The target is a carrier domain-containing protein from Intrasporangiaceae, possibly a single domain of it.

Target sequence: MTPDKARTIYLKAVRKVAPDADLEAVRAGADVRYVCHLDPPRFCSFVGRLSELAGFEVHLDDADADSLRTIDDAVRFLVNESSRLTLLGLHTAG

Starting binder sequence: MSREELVERIIRRAEEYLERRGILERGDPEEAEWRVMLFILRSPSFGYWRAEEEYYQPALDAAKAVARALLAGDEEARREALEALEEFYRRYRQ

Predicted starting complex, target first:
């Protein structure tokens, strides 16, 4: 997964859980907890949307919740996790 | 894992996380509450939060009790928070 694809996935997930969110602020690095008003249950739903779009499970146990609150940290997480899963799956379709 | 072991583990993990992130040092109750609720909702025995109407407020109340106890560092408050979290899991998971 490229960083550009990870950014697209992140922004799509934000739009799905918070259609009225200020996407320009999110793109600029704003904390989605505050910009999207994500209480803990809605944040878990957001993680679910990320998992669907990324094509792999994003587990809160395996990811720091802070890493997913801002786009740059989340992109880093998604790129690294995608690469790790590809290596472990030994080129499983993806 | 017994309910008592689960609750103690959740409180210990939450305390370690909030300390590592400096949330206990800053005395930030909103961030503490938000993170503790994520730990409660993410618990392997509870699963992801799906019943907002049925379990949301009790989970939030338990999270507030735990967060306040951890921020205060008070042993009595910690015991009360442990009891509140045990009652939550007794009532809404089993």
């Amino acid at each position: 997964m490229t960083p550009d694809k990870a950014r697209t996935i992140y922004l799509k997930a934000v739009r799905k859980v918070a259609p009225d969110a200020d996407l320009e602020a999110v793109r600029a690095g704003a904390d989605v907890r505050y910009v999207c008003h994500l209480d803990p249950p809605r944040f878990c739903s957001f993680v679910g949307r990320l998992s669907e779009l990324a094509g792999f499970e994003v587990h809160l146990d395996d990811a720091d919740a802070d890493s997913l609150r801002t786009i740059d940290d989340a992109v880093r997480f998604l790129v690294n996790e995608s690469s790790r899963l590809t290596l472990l799956g030994l080129h499983t379709a993806g | 894992m017994s309910r008592e072991e689960l609750v103690e583990r959740i409180i210990r993990r939450a305390e370690e996380y909030l300390e590592r992130r400096g949330i206990l040092e800053r005395g930030d109750p909103e961030e503490a509450e938000w993170r503790v609720m994520l730990f409660i909702l993410r618990s392997p025995s509870f699963g992801y939060w799906r019943a907002e109407e049925e379990y949301y407020q009790p989970a939030l109340d338990a999270a507030k009790a735990v967060a306040r106890a951890l921020l205060a560092g008070d042993e009595e408050a910690r015991r009360e928070a442990l009891e509140a979290l045990e009652e939550f899991y007794r009532r809404y998971r089993q």

Nothing here rests on measurement; every structure and every effect on binding is predicted.

The first step gives the binder serine in place of Arg26, arginine in place of Glu30, proline in place of Glu52 and valine in place of Pro58. Following these mutations, it is predicted to bind much more weakly. Of the four original residues, only Glu30 has a steady contact, a backbone hydrogen bond to target Arg33. An arginine there might repel Arg33, and proline might strain the loop, but the variant cannot be placed reliably on the target. The starting design remains the parent sequence.

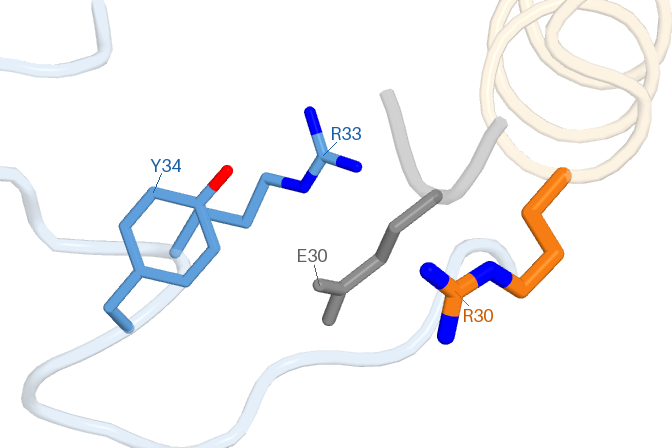
Arginine (orange) in place of Glu30 (gray), with target Arg33 and Tyr34 (blue). In every panel, a dashed line is a polar contact in that particular model; the text goes by what most predictions agree on, which may be fewer bonds.

Step two puts glutamine in place of Glu30, isoleucine in place of Glu31, tyrosine in place of Arg35 and alanine in place of Leu41. Relative to the parent sequence, predicted binding deteriorates sharply. All four sit in the binder's second helix, where Glu31 forms salt bridges with target Arg33 and Arg69, Arg35 pairs with target Asp66, and Leu41 rests against target Pro40 and Pro41. No dependable complex emerges, plausibly because charge pairing and nonpolar surface are removed together.

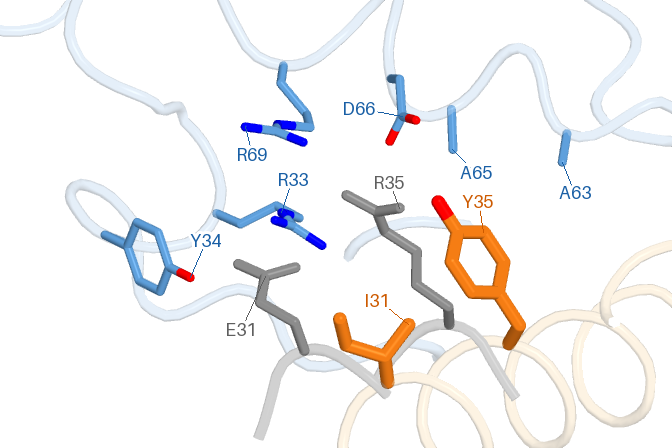
Tyrosine in place of Arg35 and isoleucine in place of Glu31, near target Arg33, Asp66 and Arg69.

Given phenylalanine in place of both Trp34 and Leu38, and lysine in place of Trp49, the expected binding is greatly diminished. In the parent sequence, Trp34 lies against target Arg33, Pro40, Phe43 and Arg69 and hydrogen bonds to the backbone of target Leu38. The binder's own Leu38 meets target Pro40 and Phe43, while Trp49 covers target Pro41. The new contacts are uncertain, so no single mutation can be blamed.

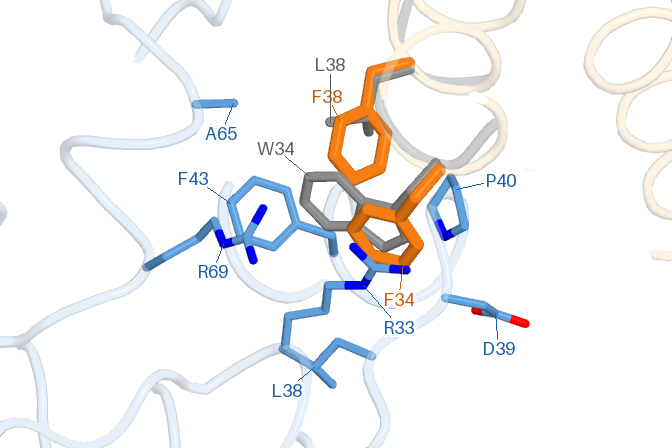
Phenylalanine in place of binder Trp34 and Leu38, overlaid on the parent pose beside target Arg33, Pro40 and Phe43.

The fourth step combines phenylalanine in place of Trp34, lysine in place of Arg35 and arginine in place of Leu41. In predicted binding, this makes the binder far inferior to the parent sequence. Lysine keeps the charge that pairs with target Asp66, whereas arginine brings a charge to a position facing target Pro40 and Pro41. That mismatch is one possible cause, though there is no trustworthy pose to confirm it.

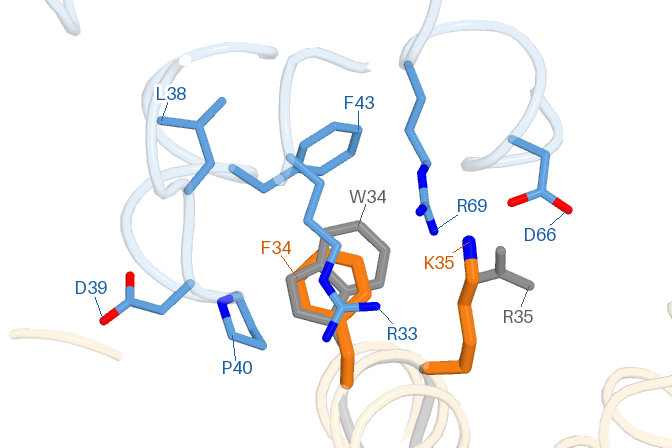
Phenylalanine in place of Trp34 and lysine in place of Arg35, overlaid on the parent pose near target Pro40, Phe43 and Asp66.

Once the binder carries asparagine in place of both Arg21 and Arg35, phenylalanine in place of Glu30 and aspartate in place of Glu31, it is expected to bind far more loosely. Arg21, in the first helix, ordinarily pairs with target Asp64 and Asp66, and Arg35 also reaches Asp66. Neutral asparagines cannot form these salt bridges, which may help explain why the variant finds no definite position.

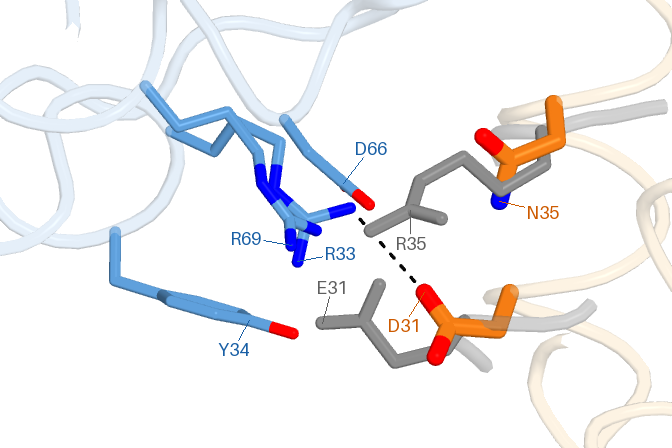
Aspartate in place of Glu31 and asparagine in place of Arg35, with target Arg33, Tyr34, Asp66 and Arg69.

Following a step with tyrosine in place of both Glu31 and Trp49, the binder is predicted to bind much more weakly. Position 31 gives up the charge that attracts target Arg33 and Arg69, and position 49 offers target Pro41 a smaller ring. Either could matter, but where the tyrosines settle is unresolved.

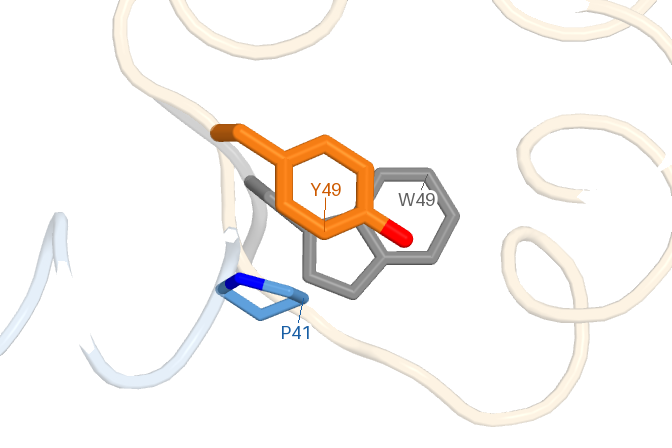
Tyrosine in place of Trp49, overlaid on the parent pose next to target Pro41.

Step seven puts methionine in place of Tyr17, phenylalanine in place of Leu38, glycine in place of Tyr48 and serine in place of Ala72. Against the parent sequence, computed binding deteriorates severely. Methionine lacks the hydroxyl of Tyr17, a residue that hydrogen bonds to target Asp66. Tyr48 and Ala72 have no lasting target contact, although glycine could loosen the loop. The modelled complex is too uncertain to separate these effects.

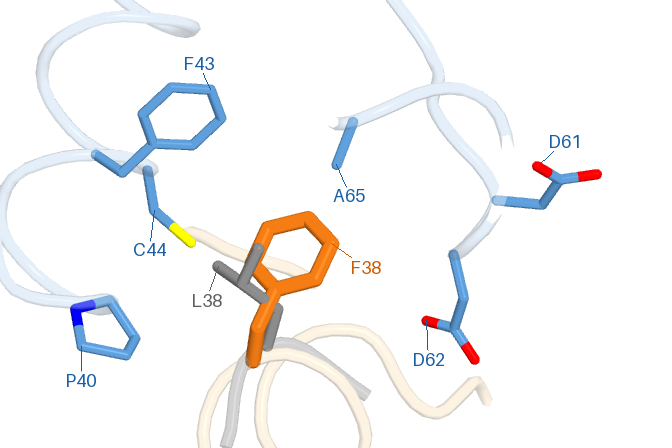
Phenylalanine in place of binder Leu38, among target Pro40, Phe43, Cys44 and Ala65.

Given phenylalanine in place of Glu30 and lysine in place of Arg35, binding is expected to be much diminished. The mutations remove an acid near target Arg33 and shorten the basic partner of target Asp66. No convincing pose results, and the old contacts do not explain so large a loss.

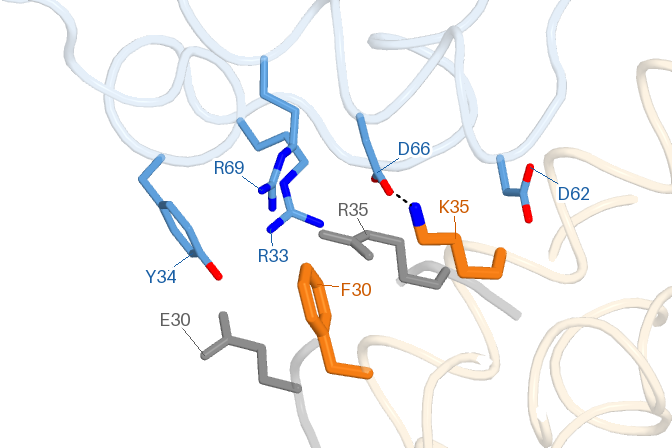
Lysine in place of Arg35 and phenylalanine in place of Glu30, with target Arg33, Tyr34 and Asp66.

With phenylalanine in place of both Tyr17 and Trp34, and alanine in place of Arg21, the binder is predicted to be far inferior to the parent sequence. Each mutation deletes a polar group: those of Tyr17 and Arg21 engage target Asp66, and that of Trp34 can bond to the target backbone. Their combined loss may be why the binder has no clear placement. None of the variants so far is carried forward.

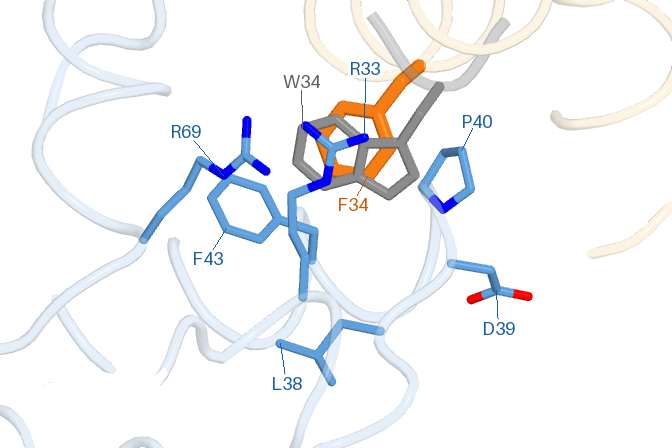
Phenylalanine in place of Trp34, beside target Arg33, Leu38, Pro40 and Phe43.

Step ten introduces phenylalanine in place of both Met37 and Leu38, leucine in place of Tyr56 and valine in place of Leu85. Once these are made, the binder is predicted to bind more tightly. Phe37 keeps the methionine's contacts with target Pro40 and Pro41 and adds Cys44. Phe38 stays against target Phe43 while trading Pro40 for target Leu60. In the third helix, Leu56 gives up a hydrogen bond to target Asp39 but keeps Pro41 and also reaches Cys44. Val85 makes no steady target contact.

Elsewhere, binder Phe39 meets target Asp62 and binder Leu60 meets target Pro40, while Tyr17 and Glu31 lose polar contacts. Fuller coverage of the nonpolar patch appears to outweigh those losses, though no one mutation is isolated. This variant becomes the parent sequence.

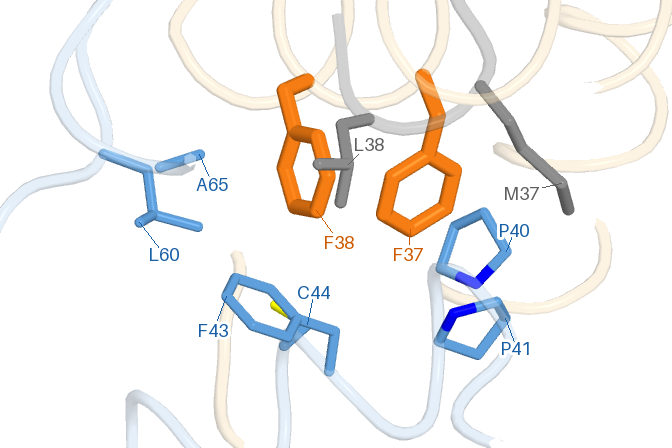
Phenylalanine in place of binder Leu38 and Met37, with target Pro40, Pro41, Phe43, Cys44 and Leu60.

Next come glutamine in place of Arg35, tyrosine in place of Phe38, leucine in place of Phe39 and methionine in place of binder Leu60. Following these mutations, modelled binding is much weaker. Glutamine cannot keep the salt bridge to target Asp66, and tyrosine adds a hydroxyl to a ring facing nonpolar target Phe43 and Leu60. The other two reshape side chains touching target Asp62 and Pro40. Without a reliable pose, all remain candidate causes.

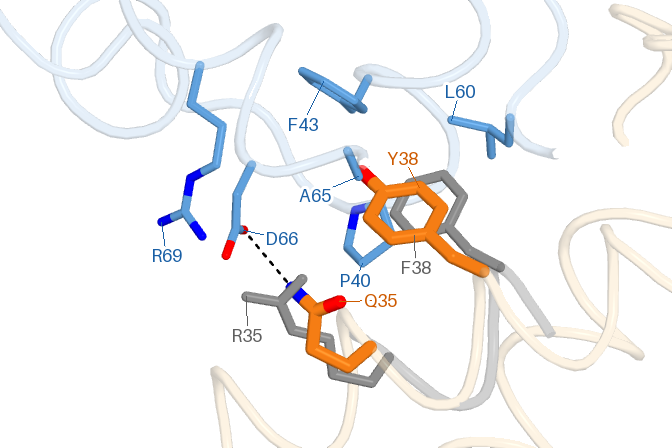
Tyrosine in place of Phe38 and glutamine in place of Arg35, near target Phe43, Leu60 and Asp66.

Step twelve puts methionine in place of Phe37, leucine in place of Phe38 and tyrosine in place of both Phe46 and Leu56. Relative to the parent sequence, predicted binding deteriorates. Positions 37 and 56 lose target Cys44, position 38 returns from target Leu60 to Pro40, and position 46 has no steady contact either way. The binder shifts, and new polar contacts with target Asp64 apparently fail to compensate. Since three of these mutations are reversions, the result supports the joint value of Phe37, Phe38 and Leu56, which are retained.

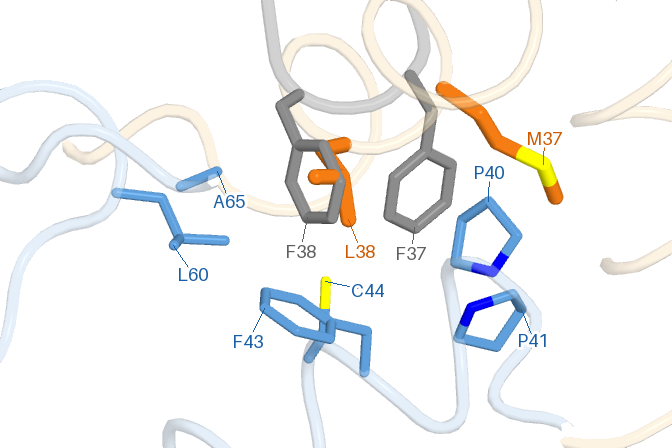
Leucine in place of Phe38 and methionine in place of Phe37, with target Pro40, Pro41, Phe43 and Cys44.

Given tyrosine in place of Arg21 and asparagine in place of Leu56, the expected binding is diminished. Tyr21 loses the salt bridge to target Asp66 and finds no steady substitute. Asn56 still touches target Pro41 but no longer Cys44, suggesting that a small amide suits this patch less well than leucine. Either loss could be responsible.

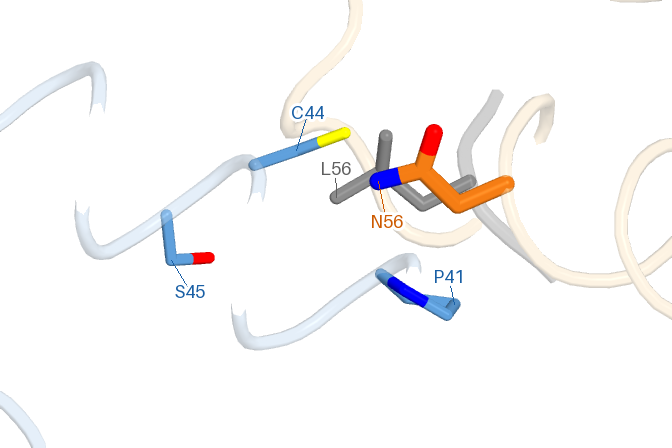
Asparagine in place of Leu56, beside target Pro41, Cys44 and Ser45.

In terms of predicted binding, tyrosine in place of Trp49 and asparagine in place of Arg50 make the binder inferior to the parent sequence. In the current parent, Trp49 nestles against target Cys44, Val47 and Leu60, and Arg50 pairs with target Glu57. Tyr49 instead touches target Ser51, and Asn50 has no regular partner. The loop thus seems to surrender both a hydrophobic anchor and a salt bridge.

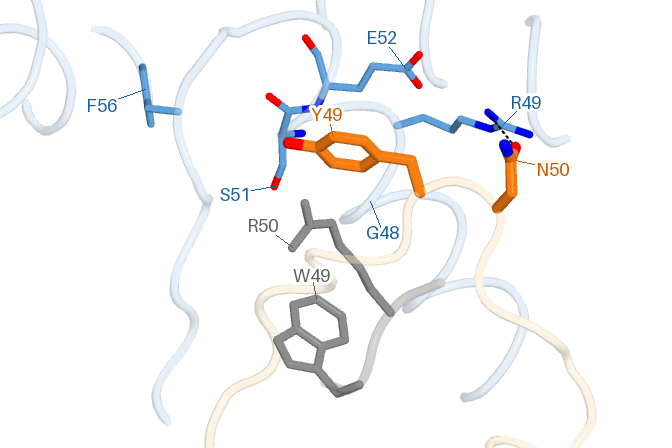
Tyrosine in place of Trp49 and asparagine in place of Arg50, with the old binder overlaid on the new pose near target Gly48, Arg49 and Ser51.

Once it has methionine in place of Arg21 and arginine in place of Glu30, the binder is expected to bind more loosely. The salt bridge from position 21 to target Asp66 disappears, as does the contact of Phe39 with target Asp62. Position 30 goes from grazing target Arg33 to grazing Tyr34. The lost ion pair may be the cause, although a positive charge near Arg33 could contribute. The parent sequence is still that of step ten.

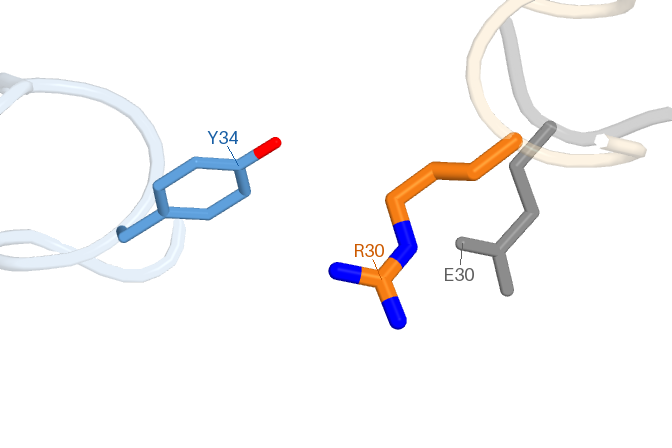
Arginine in place of Glu30, next to target Tyr34.

Following a step with lysine in place of Arg35 and serine in place of Ala72, the binder is predicted to bind more strongly. Lys35 preserves the salt bridge to target Asp66 without the arginine's close approach to the similarly charged target Arg69. Binder Glu30 gains a salt bridge to target Arg33, while Phe39 leaves target Asp62. Reduced repulsion is a reasonable inference, but lysine also appears in the weaker variants of steps four and eight, so any benefit depends on context. Ser72 has no steady target contact, yet could act indirectly. Both mutations enter the parent sequence.

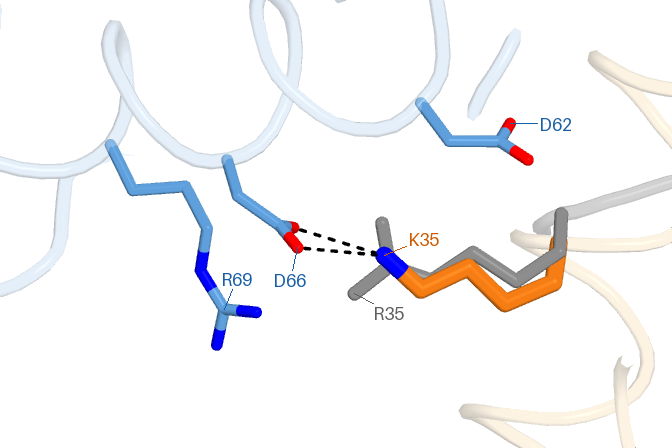
Lysine in place of Arg35, with target Asp62, Asp66 and Arg69.

Step seventeen puts phenylalanine in place of both Glu30 and Trp34, and alanine in place of Arg42. Compared with the parent sequence, predicted binding improves. Phe30 exchanges a salt bridge for packing against target Arg33 and Tyr34, both suitable partners for an aromatic ring. Phe34 keeps target Arg33, Pro40 and Phe43, leaves target Leu38 and Asp39, and gains Ala65. Where Arg42 lay against target Leu60 and Asp61, Ala42 meets Asp61 and Asp62.

Binder Trp49 also gains packing and hydrogen bonds with target His59, perhaps because alanine leaves the loop more room. Both phenylalanines occur in much weaker earlier variants, so their value probably depends on the surrounding residues. All three mutations are kept.

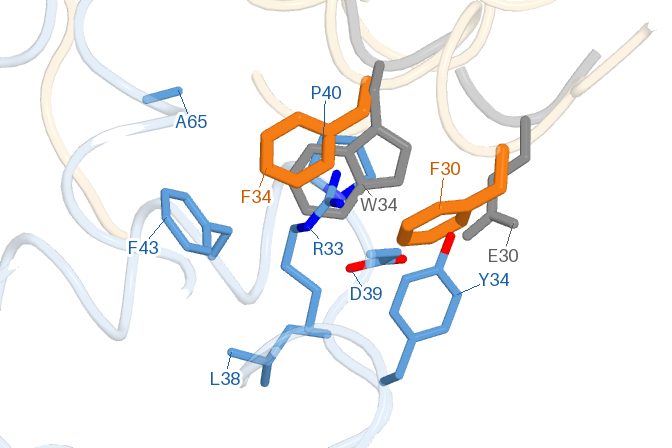
Phenylalanine in place of Trp34 and Glu30, with target Arg33, Tyr34, Pro40, Phe43 and Ala65.

This design is the best overall, with a confidently modelled interface and far better predicted binding than the start. Its sequence is: MSREELVERIIRRAEEYLERRGILERGDPFEAEFKVFFFILASPSFGYWRAEEEYLQPALDAAKAVARALLSGDEEARREALEAVEEFYRRYRQ

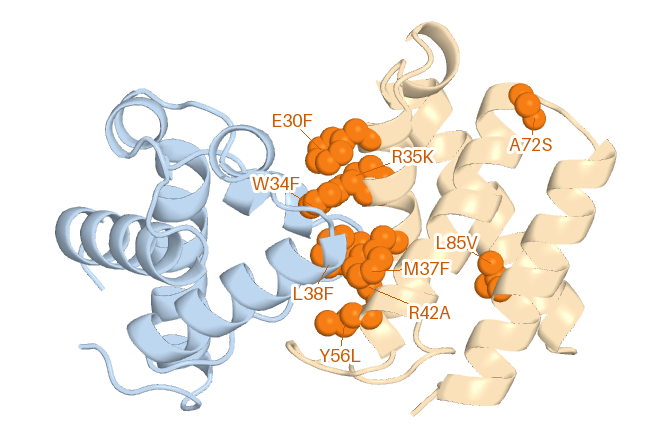
The final complex, with the target pale blue, the binder pale orange and side chains that differ from the start as orange spheres.

Against this target, the predictions favor broad nonpolar coverage of its Pro40, Pro41, Phe43 and Cys44. The binder supplies this with phenylalanines at 34, 37 and 38 and leucines at 56 and 60. On the flanks, Phe30 covers target Arg33 and Tyr34, and the large ring of Trp49 reaches target Val47, His59 and Leu60.

Around that core, the predictions favor complementary polar groups: an acid at binder position 31 for target Arg33, and lysine at 35 and tyrosine at 17 for target Asp66. In the final model, binder Arg13 and Glu52 also pair with target Asp62 and Arg49, respectively. Predicted binding is weaker in variants that remove the charge at binder position 21, 31 or 35, replace Leu41 or Trp49, put arginine at 30, or make 38 or 56 more polar. Because every step changes several residues, these preferences describe combinations, and a side chain found in a weaker variant may still suit a different parent sequence.